# Exploring a minibinder's interface with RPABC3

Target, flowering-plant RPABC3, a subunit shared by RNA polymerases I, II and III: MVDFLFDDIFTIEKVDPDGKKFDKVSRIVAQSEKRGVLLILDVNTEIYPMHEEEKFLMVLSPTLNWSGAPVAGKQGQVEQKSLADKFDYIMHGLLYKMSTAKGKSEYSKEGVKVEVYASFGGLQMMLKGDPTSCTKFKIDQNMFLLIRKLI

Starting minibinder, 72 residues: MLVVRAPKQIVNVTEEDGDVRVTVAKGEPLPRHYDHPATQIVKLPDGRILVIEQDPVDDDELEVRVEILPPQ

This is the structural model for those sequences.
């Protein structure tokens, strides 16, 4: 069983802020509620629509295994509880880059931020946040990105 | 199950009444962003599960596999 690499609730601030670059794919810009993390993410909005002001739960996890409870009812069958059962849109890909950047904080004039980059078969993700929000990431790590809309 | 070869670009899948179509969206060509296995899993509005897997198969191409599963 494996802990999440990251989890938070995001609010979408912008969709395609620089204009639409790819057919059927939108780039969203979102801000997280708990950790104050900036997310820039490419999403297949042809099949999973996303709009400004919508909220979603996002999880990054190295596996789809549910780390909660075992499932009763064993008869020699493999019981599968998947993290995917709780989410609507899932991508699996590769964390390919981490870097530091000078960021801004409401509590200071300067701060160090970590930028984390991943590709999900060409669909890009960038997370930017405090180092404490990014401690579990490793370069070249395969991971799942899981999304569920909250309304 | 549909299996196709595609260039290393963003791959999109649409489905209508069992007809699955794979199309390619032209994007910025950053080959390293495609040089890994990738999966998309999407719950469709009717409850079925769309599964899209892609693997690099040589310098210029991906193998794309598409499957639609019954509702869980």
């Amino acid at each position: 069983m494996v802990d999440f690499l990251f989890d938070d609730i995001f609010t979408i601030e912008k969709v395609d802020p620089d204009g639409k670059k790819f057919d059927k794919v939108s780039r969203i810009v979102a801000q997280s509620e708990k950790r104050g993390v900036l997310l820039i993410l490419d999403v297949n909005t042809e099949i999973y629509p996303m709009h400004e002001e919508e909220k979603f739960l996002m999880v990054l996890s190295p596996t789809l295994n549910w780390s909660g409870a075992p499932v009763a009812g064993k008869q020699g069958q493999v019981e599968q509880k998947s993290l995917a059962d709780k989410f609507d849109y899932i991508m699996h890909g590769l964390l390919y880059k981490m870097s530091t950047a000078k960021g801004k904080s409401e509590y200071s004039k300067e701060g160090v931020k970590v930028e984390v980059y991943a590709s999900f078969g060409g669909l890009q993700m960038m997370l930017k946040g405090d180092p404490t929000s990014c401690t579990k990431f490793k370069i070249d790590q395969n991971m799942f990105l899981l999304i569920r809309k909250l309304i | 199950m549909l299996v196709v070869r595609a260039p290393k670009q963003i791959v999109n899948v649409t489905e209508e009444d069992g007809d699955v179509r794979v199309t390619v969206a032209k994007g910025e060509p950053l080959p390293r962003h495609y040089d890994h296995p990738a999966t998309q899993i999407v719950k469709l509005p009717d409850g079925r599960i769309l599964v899209i897997e892609q693997d690099p198969v040589d310098d210029d191409e991906l193998e794309v596999r598409v499957e639609i599963l019954p509702p869980q």

A binder strand pairs with the target's backbone at D88, I90 and H92, while binder loops reach F22, Y96 and the turn between S119 and Q124. All structures and outcomes here come from computation, not measurement.

Names such as F22 always denote target residues; binder residues go by position. Each mutant is compared with its parent, the best design so far, and only improvements carry forward.

## R to Q at position 32, A to L at position 38

The arginine rests against Y96; the alanine grazes H92, F120 and G121. What is your call: keep, cut or indifferent?

Prediction: Cut; modelled binding worsens. Glutamine retains Y96. Leucine meets G93, F120 and G121, but the histidine at position 36 loses G93 and F120, suggesting crowding.

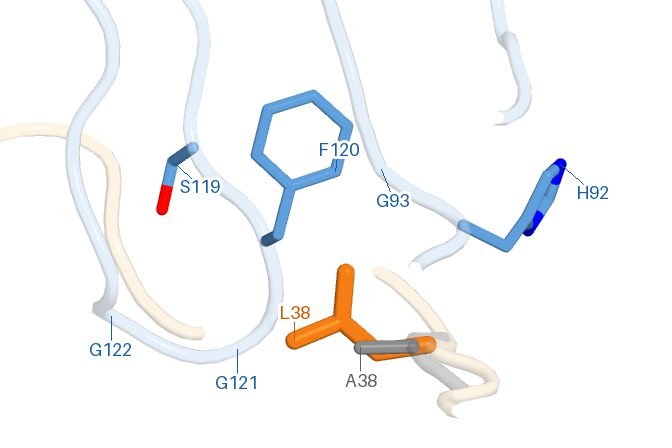
A to L at position 38 near H92, F120 and G121, with the old side chain gray, the new orange and target residues blue. Dashes in these pictures mark polar contacts in a single prediction; the discussion ignores those that don't recur across predictions.

## A to Y at position 38, I to V at position 41

The alanine skims H92, F120 and G121; the isoleucine packs and pairs backbones with I90. Which way does affinity shift?

Prediction: Downward; affinity is expected to drop. Valine preserves both I90 interactions. Tyrosine presses against the alanine's three neighbours, while the histidines at positions 33 and 36 lose contacts. Again, bulk may disturb that loop.

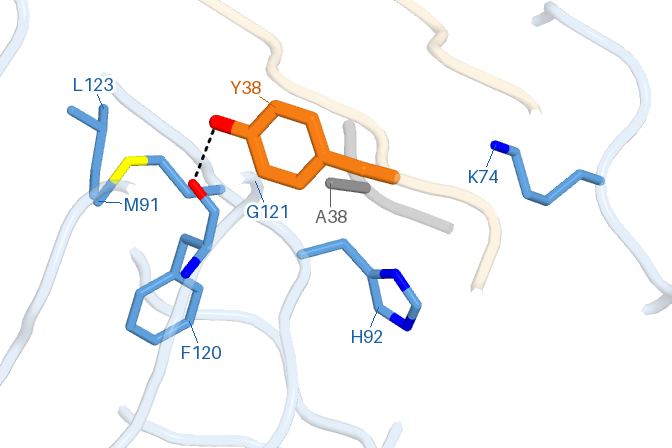
A to Y at position 38 beside H92, F120 and G121.

## I to V at position 10, L to E at position 50

The isoleucine contacts F22, G122 and L123; the leucine brushes I47. How does this mutant compare with the parent?

Prediction: It probably underperforms by a wide margin. Valine loses F22, and glutamate hardly reaches I47. Charge at a hydrophobic position may unsettle the binder, although neither replacement is tested alone.

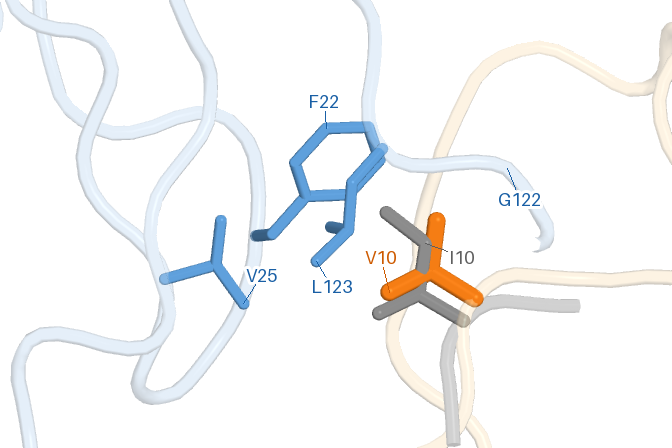
I to V at position 10 near F22, G122 and L123.

## N to E at position 12, E to D at position 28

The asparagine lies against K24; the original glutamate forms a salt bridge with K21. Keep or toss?

Prediction: Keep; computed binding improves, making this the parent. Position 28 loses its bridge, but glutamate at 12 hydrogen-bonds to the backbone of D23 and K24, plausibly outweighing repulsion from D23. Arginine at 32 also gains a salt bridge with D42.

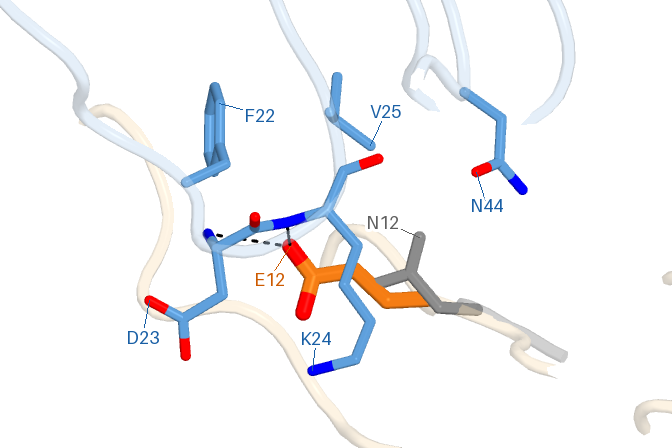
N to E at position 12 beside D23 and K24.

## E to D at position 12, G to A at position 27

The glutamate holds the D23 and K24 backbone; the glycine grazes F22. How would you rate this pair?

Prediction: Very harmful, most likely. Alanine settles against F22, but aspartate retains only packing with K24. One carbon shorter, it may be unable to reach the backbone.

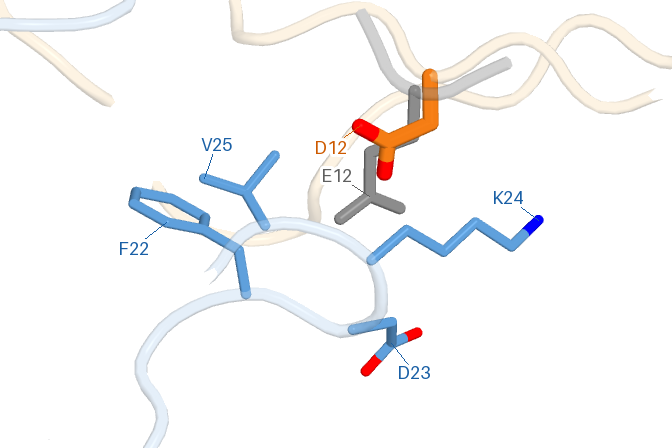
E to D at position 12 near D23 and K24.

## E to K at position 12, L to H at position 50

The glutamate bonds to that same target loop, and the leucine now contacts I47. Keep, cut or indifferent?

Prediction: Cut; predicted binding weakens. Lysine trades the backbone bonds for an E46 salt bridge, and histidine leaves I47. Lysine's side chain cannot accept hydrogen bonds, and the bridge apparently fails to offset these losses.

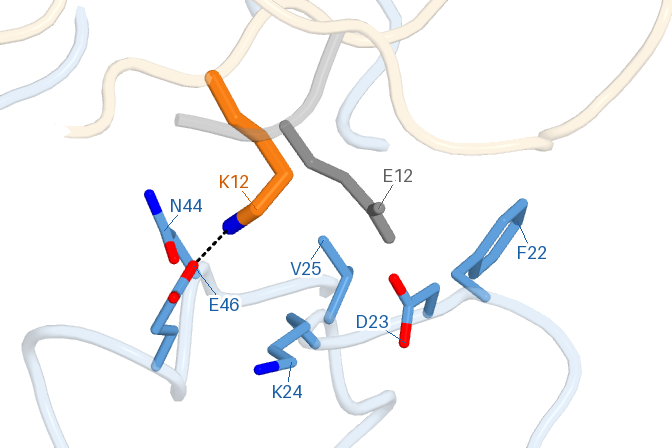
E to K at position 12 among D23, K24 and E46.

## V to I at position 13, L to G at position 30

The valine just reaches N44 and I47; the leucine has no lasting target contact. Where does affinity move?

Prediction: Upward; modelled affinity rises, and both replacements stay. Isoleucine packs against N44 and I47, and the backbone at positions 11 and 13 hydrogen-bonds to N44. The extra carbon may seat this strand better, though glycine, still off the target, could help through loop flexibility.

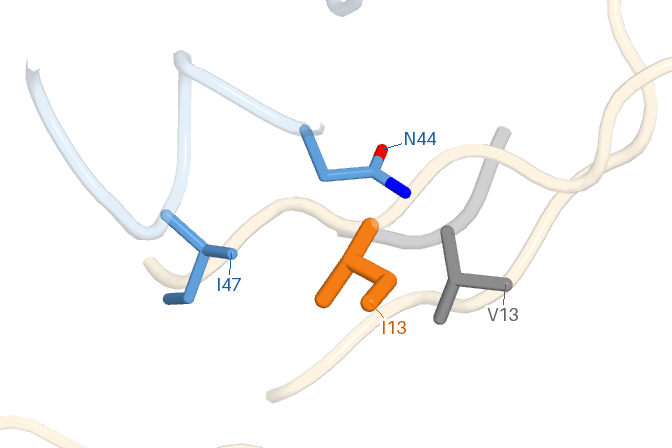
V to I at position 13 beside N44 and I47.

## E to D at position 15, I to L at position 41

The glutamate touches I47; the isoleucine packs and pairs with I90. How does this mutant measure up?

Prediction: It probably matches the parent, which stays. Both new residues preserve those contacts, as might be expected when charge and hydrophobic character are conserved.

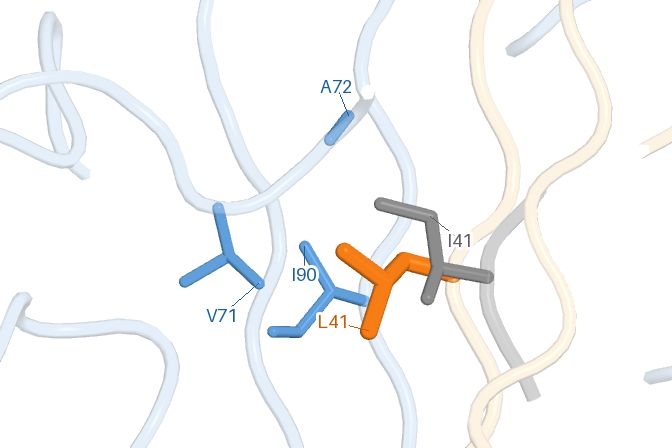
I to L at position 41 next to I90.

## V to I at position 11, E to R at position 12

The valine's backbone bonds to N44; the glutamate bonds to the D23 and K24 backbone. Keep or toss?

Prediction: Toss; computed binding worsens. Arginine forms salt bridges with D23 and E46, yet both positions lose their earlier hydrogen bonds. As with lysine, pairing charges seems a poor substitute for gripping the backbone.

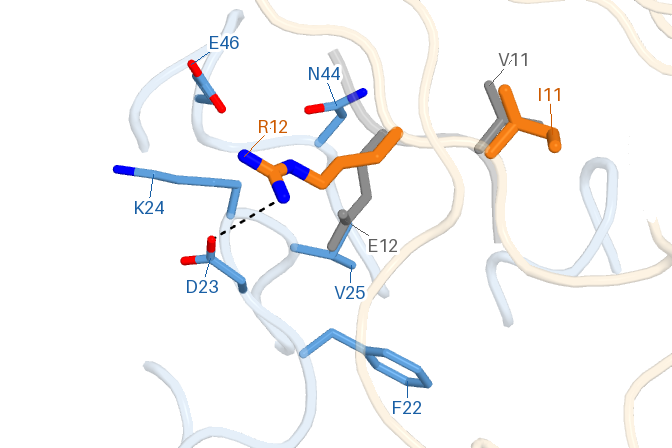
V to I at position 11 and E to R at position 12 near D23, N44 and E46.

## R to E at position 32, K to R at position 43

The arginine bridges to D42, touches F22 and bonds to G122's backbone; the lysine pairs backbones with D88. How do these replacements rate?

Prediction: Harmful, most likely. Position 43 gains a D88 salt bridge, but glutamate at 32 disengages from the target, perhaps repelled by D42.

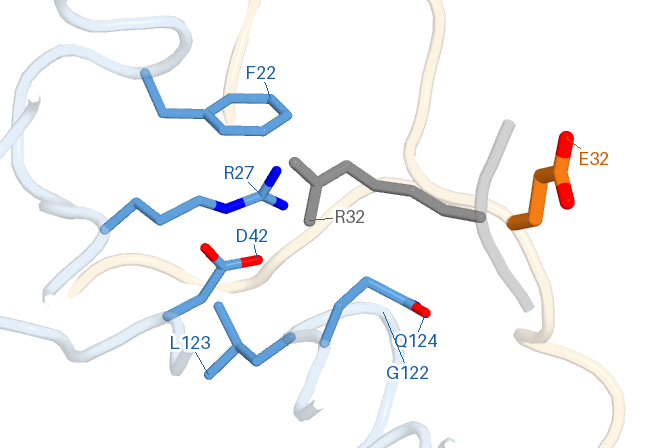
R to E at position 32 near R27, D42 and G122.

## H to S at position 36, A to I at position 38

The histidine lies against G93, L94 and S119 and bonds to the S119 and G121 backbone; the alanine skims H92, F120 and G121. Keep, cut or indifferent?

Prediction: Cut; modelled binding worsens sharply. Serine merely brushes N142, and isoleucine contacts G121. Losing a ring that both packs and hydrogen-bonds is probably costly, and bulk at 38 may compound it.

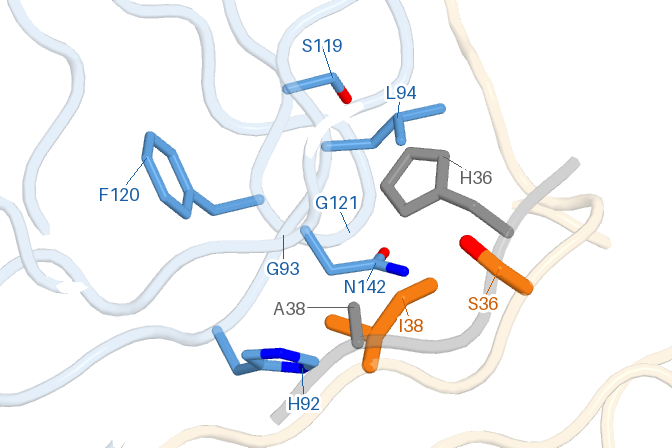
H to S at position 36 and A to I at position 38 around L94, S119 and G121.

## V to K at position 11, H to S at position 33

The valine's backbone bonds to N44; the histidine rests on Y96, its backbone bonding to S119 and G122. Which way does affinity go?

Prediction: Steeply downward, by computation. Lysine swaps N44 for F22, serine makes only a hydrogen bond to S119, and position 12 loses its backbone bonds. Both binder segments may be displaced.

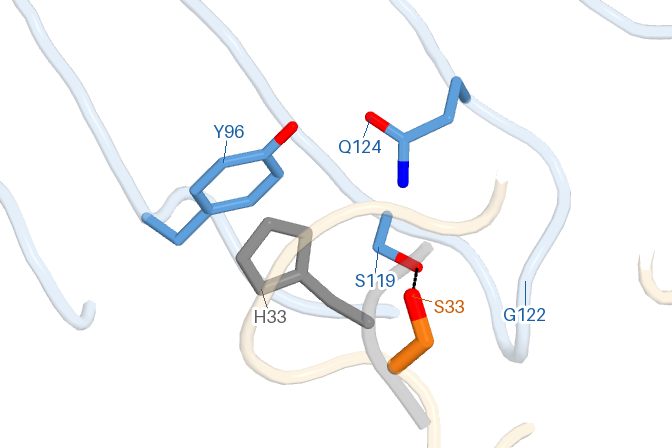
H to S at position 33 beside Y96, S119 and G122.

## K to W at position 26, I to Y at position 41

The lysine grazes F22; the isoleucine packs and pairs with I90. How does this mutant fare against the parent?

Prediction: It probably falls far short. Both positions keep their contacts, leaving no local explanation. Positions 11 and 13 lose their N44 bonds, so the large rings may act indirectly.

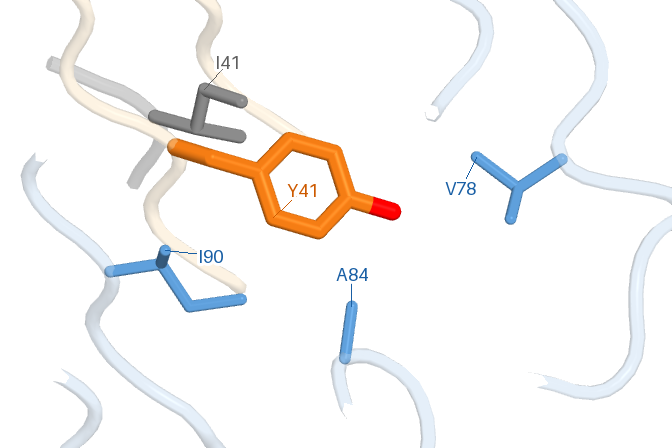
I to Y at position 41 near V78, A84 and I90.

## I to V at position 10, V to I at position 11

The isoleucine contacts F22, G122 and L123; the valine's backbone bonds to N44. Keep or toss?

Prediction: Keep; predicted binding improves, and this becomes the parent. Those contacts persist, while position 9 gains F22 and position 29 loses it, which scarcely explains the gain. Both replacements appear earlier in poorer mutants, so their partners or surroundings probably matter.

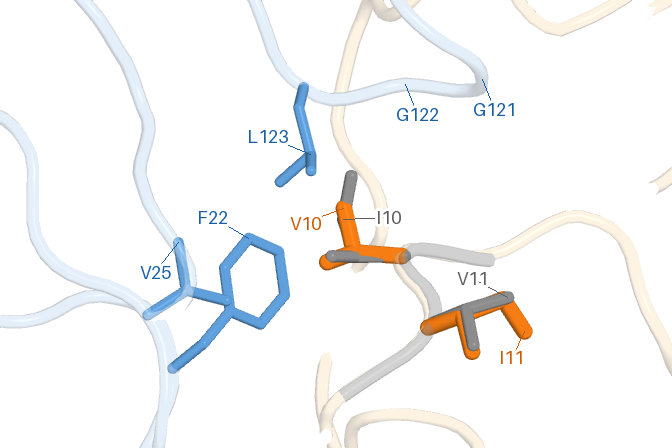
I to V at position 10 and V to I at position 11 near F22, G122 and L123.

## I to V at position 13, R to E at position 32

The isoleucine engages N44 and I47; the arginine reaches F22, D42, G122 and Q124. What rating fits?

Prediction: Harmful, most likely. Valine retains only I47. Glutamate finds a K21 salt bridge and a Q124 hydrogen bond, apparently too little to replace the links to N44, D42 and G122.

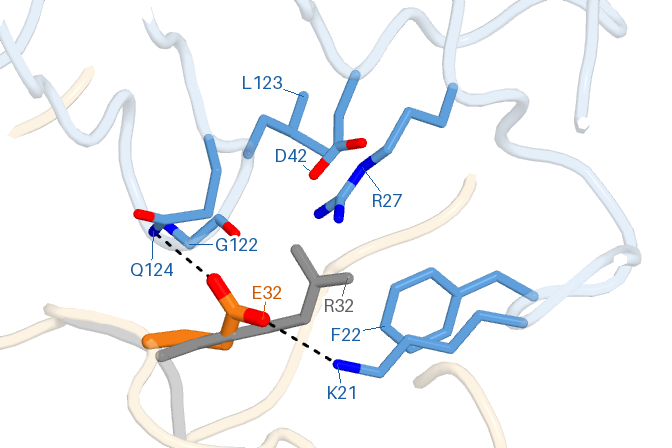
R to E at position 32 among K21, D42 and Q124.

## I to D at position 13, V to P at position 42

The isoleucine sits against N44 and I47, the valine against I47 and Y89. Keep, cut or indifferent?

Prediction: Cut; expected binding is far worse. The mutant cannot be placed reliably, so its contacts are unknown. Aspartate brings charge to a hydrophobic patch and proline tends to disrupt strands; either could be responsible.

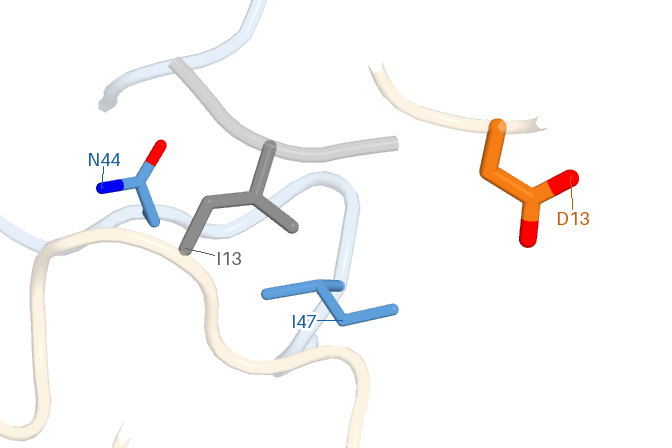
I to D at position 13, overlaid on the parent's pose beside N44 and I47.

## What does this target want from a binder?

The best design, predicted to bind far better than the start: MLVVRAPKQVIEITEEDGDVRVTVAKGDPGPRHYDHPATQIVKLPDGRILVIEQDPVDDDELEVRVEILPPQ

It carries I to V at position 10, V to I at 11, N to E at 12, V to I at 13, E to D at 28 and L to G at 30. Its interface is confidently modelled.

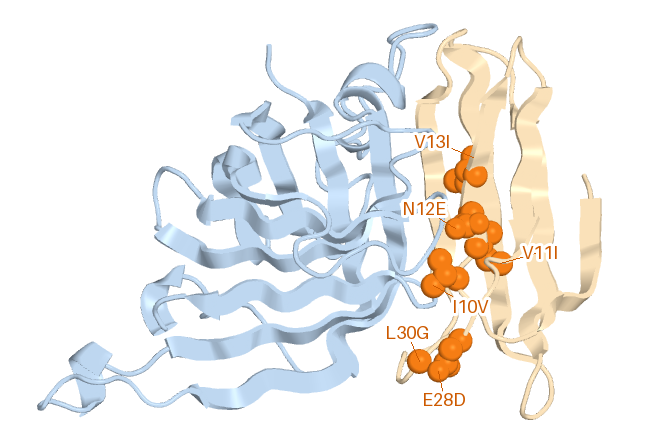
The final complex, with the target pale blue, the binder pale orange and replaced side chains as orange spheres.

The predictions favor backbone pairing from positions 39, 41 and 43 to H92, I90 and D88, with isoleucine or leucine at 41. They favor aliphatic side chains at 10 against F22 and L123, and at 13 and 42 around I47. Polar anchors appear more specific: glutamate at 12 for the D23 and K24 backbone, arginine at 32 for D42, and histidines at 33 and 36 along the S119 to G122 turn.

Because replacements come in pairs, individual blame is uncertain. Still, the predictions argue against bulk at 38, tyrosine at 41, proline at 42, charge at 13, polar residues at 50, and trading established hydrogen bonds for new salt bridges.